Client: The target is an HrpB1 family type III secretion system apparatus protein from Burkholderiaceae.

Target sequence: MEPIQCSNRLLSGLLEVLMYATRSGQFDHAQNMLVAMRALRPNFRELDLVEGWLLVGRNQYADAARILRELCNGQRAESVVPFASAMMALCLNALGDPEWHIYANQVLARDEDPDSVAMVRTLMGVQEEMNAGTLDTSSPAHAAAESVDLSAYHSAHYFTRV

Starting minibinder: MEEEEERRELREFLQSYLVLFKKLMSIVNAGVGDDEKRRRLKEKLKKFFLRVMYDMQFYFLLMKLKRAIRKN

A model of the two together, with the target as the first chain:
């Protein structure tokens, strides 16, 4: 009688191990951990978000979009829908699929999750810059290069704190 | 509370990251080379930036899933 008796603390610990494995490139181990977690909690649909995230990590955007679409449109994991929609927008944008706008705009319109909103605003800004790429009217390359170095340093610092 | 502060710092970093992307794109657009090589470099820069966005999401995802576990 074990599937229903897996504690939330154990499941959270397994999640941490799973996600930490991806930081060392051990995606096969992370996938095996996910299979185990699904066996422990078969109705926990939020694990589809983990699977989508693993697929994105391996640059399998189409497969990730397939998994995430069910989560975005379903009723069973409402609390993670904004984040799943933001990931979906990223996947579809990477594929060149204009449907990414629909998911990004849903995140903005719901305005429920500041993290997801920040993600889609950044994605929208990146794509707007790609679309405007022939307009070179503003900054000299020298000034832009100096600002870039400082920002990159801060990014590495935040990531290494994990 | 500490997690909320870290999430806010990551959100602010995303804004700075977009500024960085715009500056790099300006450098590429000002550079020499044929249009096809510039287009390929821009696509590589976009892929790199989307990849870094993915890596920065580690903490957002972990915190949201741990909360979802507690609720189920």

Consultant: Every structure and binding outcome here is predicted, and none is measured.

Client: What do L20F and M25R do in the binder's first helix?

Consultant: The pair scores far below the starting design, our template. F20 finds target Y153, while R25 trades methionine's packing on target E129 and M130 for salt bridges to E129 and D136. Losing nonpolar contact may be costly, but neither mutation is tested alone.

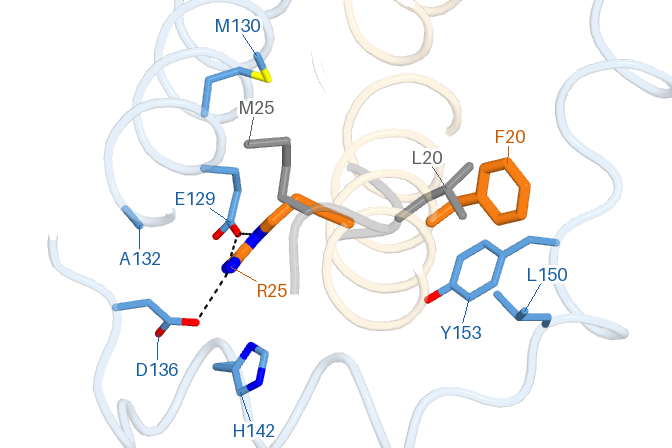
M25R and L20F near target E129, M130, D136 and Y153, with old side chains gray, new ones orange and target residues blue. The close-ups each come from a single predicted structure, whose polar contacts are dashed; the text counts only contacts that most of the models share.

Client: What about K47R, in the second helix?

Consultant: The score is essentially unchanged. Neither lysine nor arginine holds a steady contact with the target here, so the template stays.

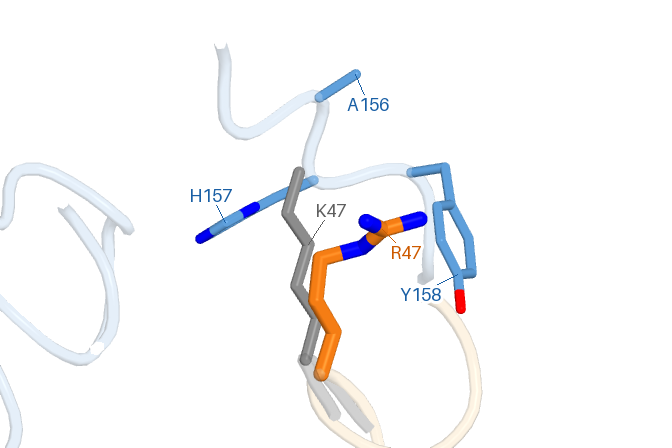
K47R with target A156, H157 and Y158.

Client: And E9Y with L65K, one in each helix?

Consultant: Together they are predicted to destabilize the complex severely. In the template, E9 forms a salt bridge with target R161, and L65 rests against target L15 and E46. This design has no reliable pose, so its contacts cannot tell us which mutation matters.

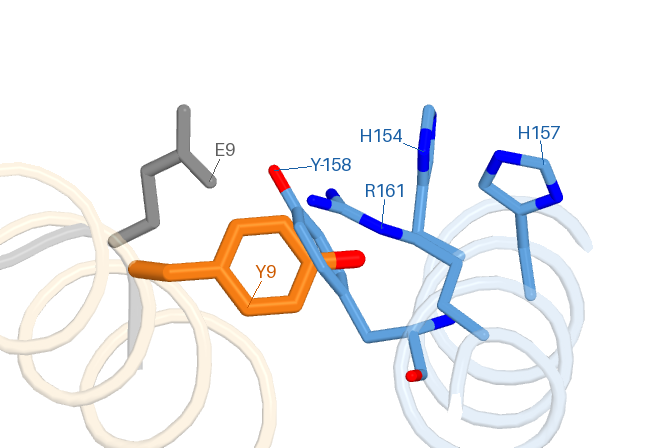
E9Y laid onto the template's pose, near target Y158 and R161.

Client: What if the only mutation is E9K?

Consultant: It scores level with the template, which we keep. The bridge to target R161 disappears, so it seems dispensable. That casts suspicion on L65K in the previous design, though tyrosine at position 9 is not cleared.

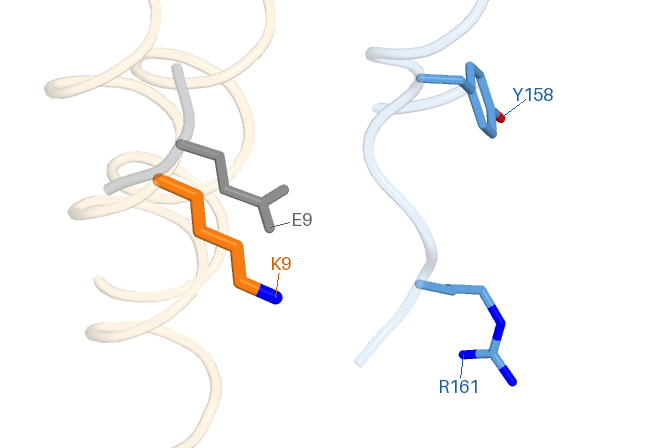
E9K beside target Y158 and R161.

Client: How do N29D and L61F fare?

Consultant: The modelled interaction is about as strong as before, so neither is adopted. Binder position 29 has little contact either way. F61 keeps leucine's contacts with target L49 and F83 but loses M19 and W53. The pose shifts, and binder L50 reaches target L90 and L123, perhaps compensating.

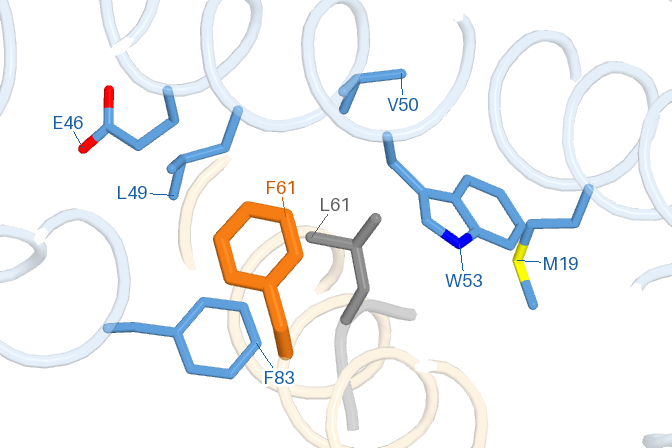
L61F among target M19, L49, W53 and F83.

Client: And L61Y?

Consultant: The modelled interaction gets weaker. Y61 also loses target M19 and W53 as the pose shifts, and now meets E46. Binder R11 stops packing against target P114 and D115. Since phenylalanine was tolerated alongside N29D, the added hydroxyl may suit this largely hydrophobic pocket poorly.

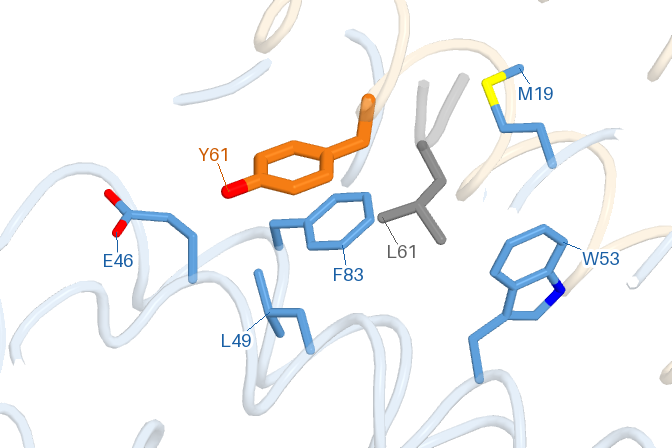
L61Y among target M19, E46, L49, W53 and F83.

Client: What comes of V52W with N72F?

Consultant: No real change in score, and the template stands. W52 finds no lasting partner. At the binder's tip, F72 adds target R41 and N43 to the existing F44 contact, without evident benefit.

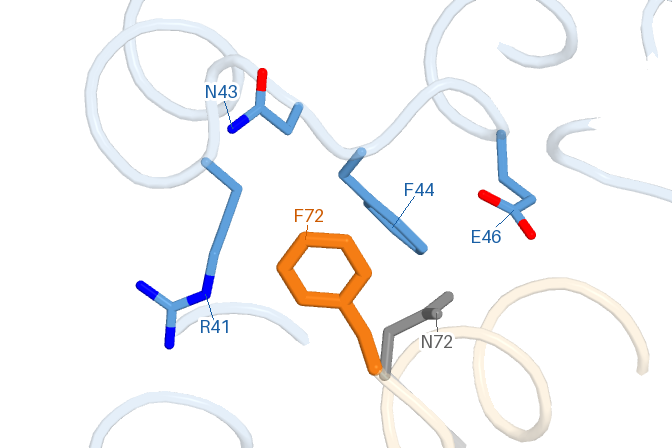
N72F with target R41, N43 and F44.

Client: How about K46R and F58L, both in the second helix?

Consultant: That design scores below the template. R46 still touches target M130 but loses lysine's hydrogen bonds to N93 and Q127. L58 retains phenylalanine's partners, target M19, R23 and W53. The missing hydrogen bonds are a plausible cause, though the smaller side chain at 58 could contribute.

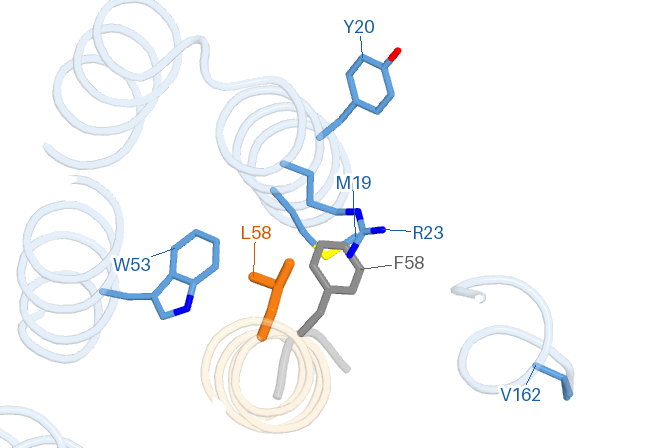
F58L against target M19, R23 and W53.

Client: What happens with Y59Q and L65I?

Consultant: Predicted stability holds steady, so neither is carried forward. Q59 gives up tyrosine's contact with target V162. In a shifted pose, I65 keeps target L15 and E46 and adds F44, L49 and V50, a nonpolar patch that should suit isoleucine.

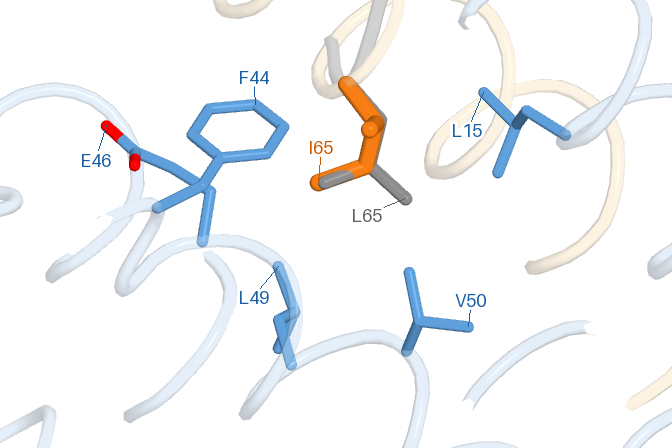
L65I among target L15, F44, E46, L49 and V50.

Client: Suppose F58L is paired with L65V?

Consultant: This ties with the template, which remains. The pose moves, L58 keeps the same partners, and V65 sits against target L15, F44 and V50. Leucine at 58 can be tolerated, which points toward K46R in the earlier loss without proving it.

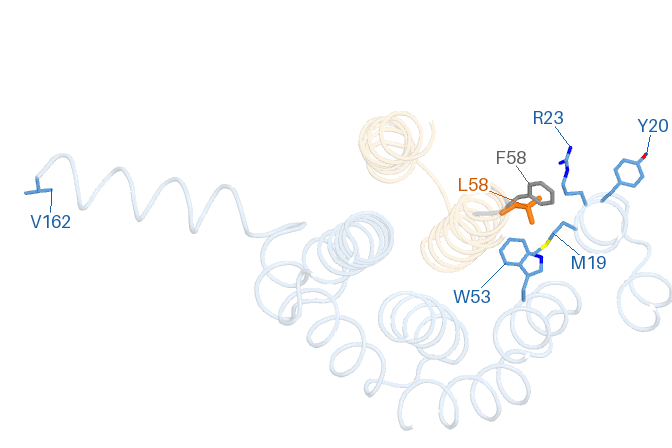
F58L with target M19, Y20, R23 and W53.

Client: What does R7L do in the first helix?

Consultant: It leaves the score about where it was and is not kept. Arginine's salt bridge to target D115 goes, and leucine only grazes that residue. Binder R11 and K64 also pair with D115, which may make R7 redundant.

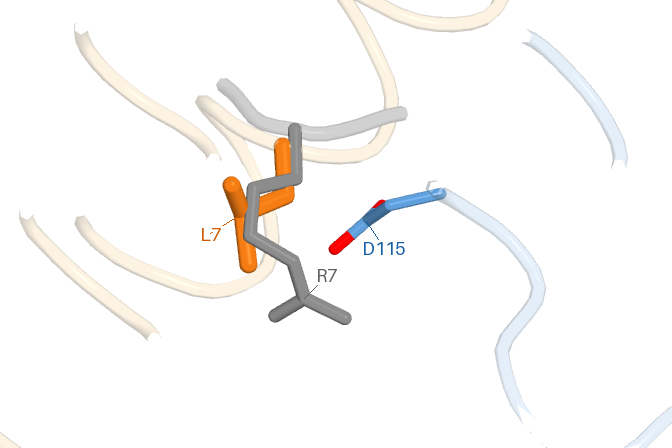
R7L beside target D115.

Client: And F13I, in the same helix?

Consultant: It is predicted to stabilize the complex and becomes the template. Phenylalanine lay against target S155, whereas isoleucine merely brushes F159. Elsewhere, binder L14 gains target T122, and binder F49 gains T122 and V126. The smaller residue may let the helices settle better, but those F49 contacts also appeared with V52W and N72F, so the explanation is incomplete.

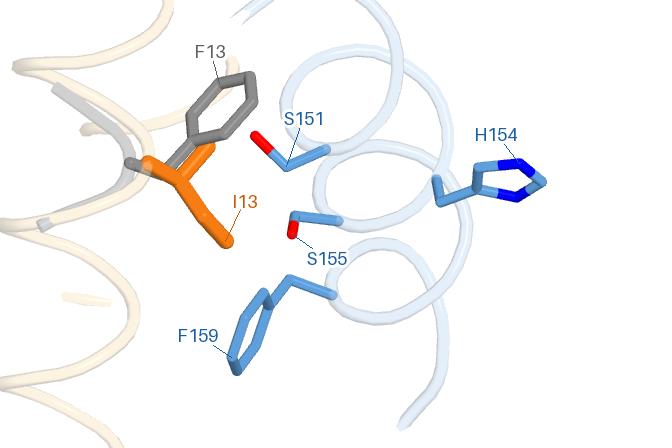
F13I near target S155 and F159.

Client: What about M53S with L65Y?

Consultant: The pair is predicted to destabilize the complex relative to the new template. M53 packed against target L90, T122 and L123, while serine hardly reaches T122. Y65 exchanges target L15 for L49, the pose shifts, and binder R11 loses its salt bridge to target D115. Either lost hydrophobic packing at 53 or extra bulk at 65 could be responsible.

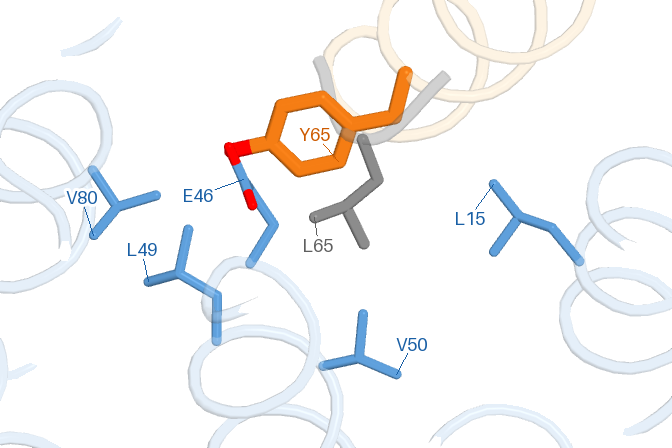
L65Y among target L15, E46, L49 and V50.

Client: And Y54W with Q57M, in the second helix?

Consultant: The modelled interaction gets stronger, and both enter the template. W54 keeps tyrosine's packing on target W53, V56 and G57 and its hydrogen bond to the W53 backbone. It adds target T22 and bonds to W53 through its own backbone. M57 extends glutamine's contacts with target F83 and M119 to W53, M87 and L90. A larger ring and a nonpolar chain probably fill this hydrophobic surface better, though their contributions cannot be separated.

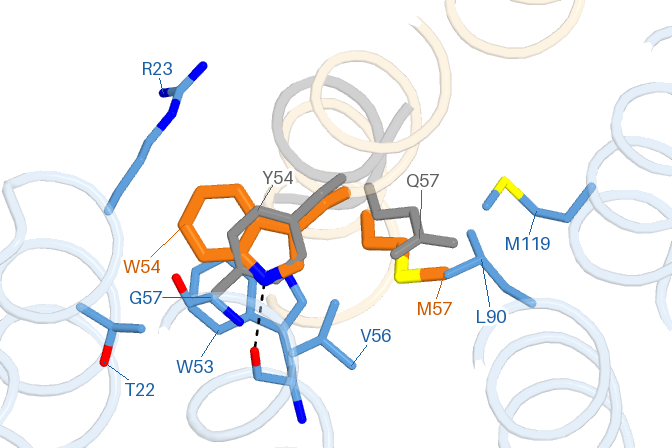
Y54W and Q57M with target T22, W53, V56, G57, L90 and M119.

Client: What does Y17E do in the first helix?

Consultant: It scores on a par with the template and is left out. Tyrosine had no stable partner, and glutamate's new contact with target Y158 brings no apparent gain.

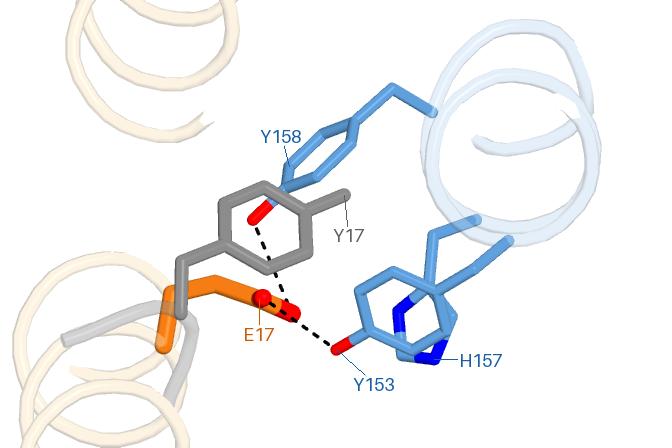
Y17E near target Y153, H157 and Y158.

Client: And K47R on the current template?

Consultant: Predicted stability hardly moves, so lysine stays. Where K47 had no steady contact, arginine touches target A94 and hydrogen-bonds to its backbone. Such a bond may do little more than replace one to water.

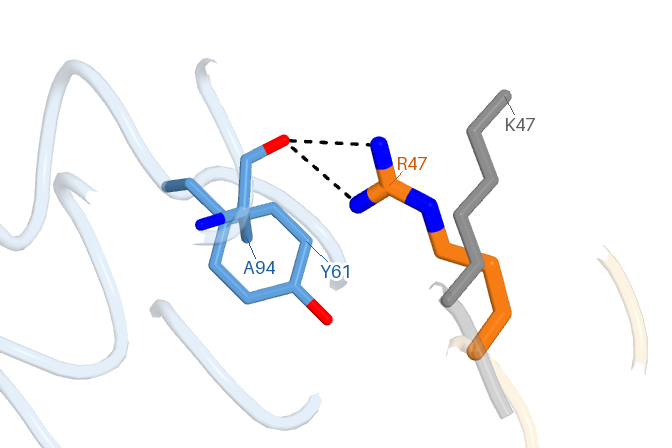
K47R with target Y61 and A94.

Client: Which design is best overall?

Consultant: The one carrying F13I, Y54W and Q57M. It scores above the starting design, and its interface is predicted with confidence.

Final sequence: MEEEEERRELREILQSYLVLFKKLMSIVNAGVGDDEKRRRLKEKLKKFFLRVMWDMMFYFLLMKLKRAIRKN

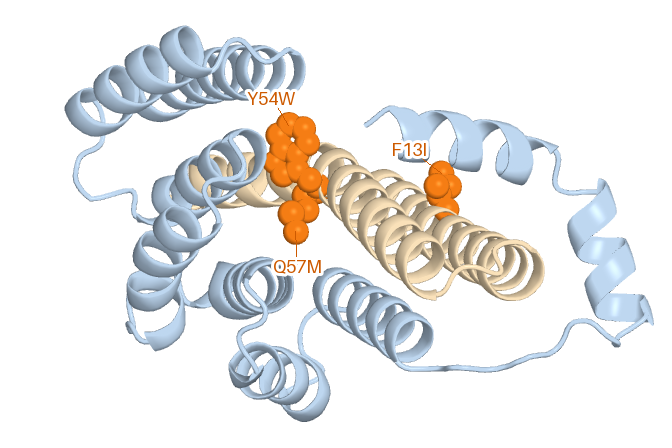
The final complex, with the target pale blue, the binder pale orange and side chains that differ from the start as orange spheres.

Client: So what does this target want from a binder?

Consultant: The predictions favor a hydrophobic face on the second helix. Binder M53, W54, M57, F58, F60 and L61 cover target M19, W53, F83, L90 and M119, with tryptophan at 54 and methionine at 57 favored as a pair. Position 65 appears to suit leucine, isoleucine or valine near target L15 and F44. On the first helix, nonpolar L14, L18, F21 and M25 follow the target from A118 to M130, and isoleucine is preferred to phenylalanine at 13.

Around that core, the models support keeping binder K46 for hydrogen bonds to target N93 and Q127, and positive residues such as R11 and K64 near target D115.

They argue against tyrosine at 61. Arginine at 25 or 46, serine at 53, and lysine or tyrosine at 65 also warrant caution, though each was tried only with another mutation. Extra contacts at binder positions 17, 47 and 72 bring no predicted gain.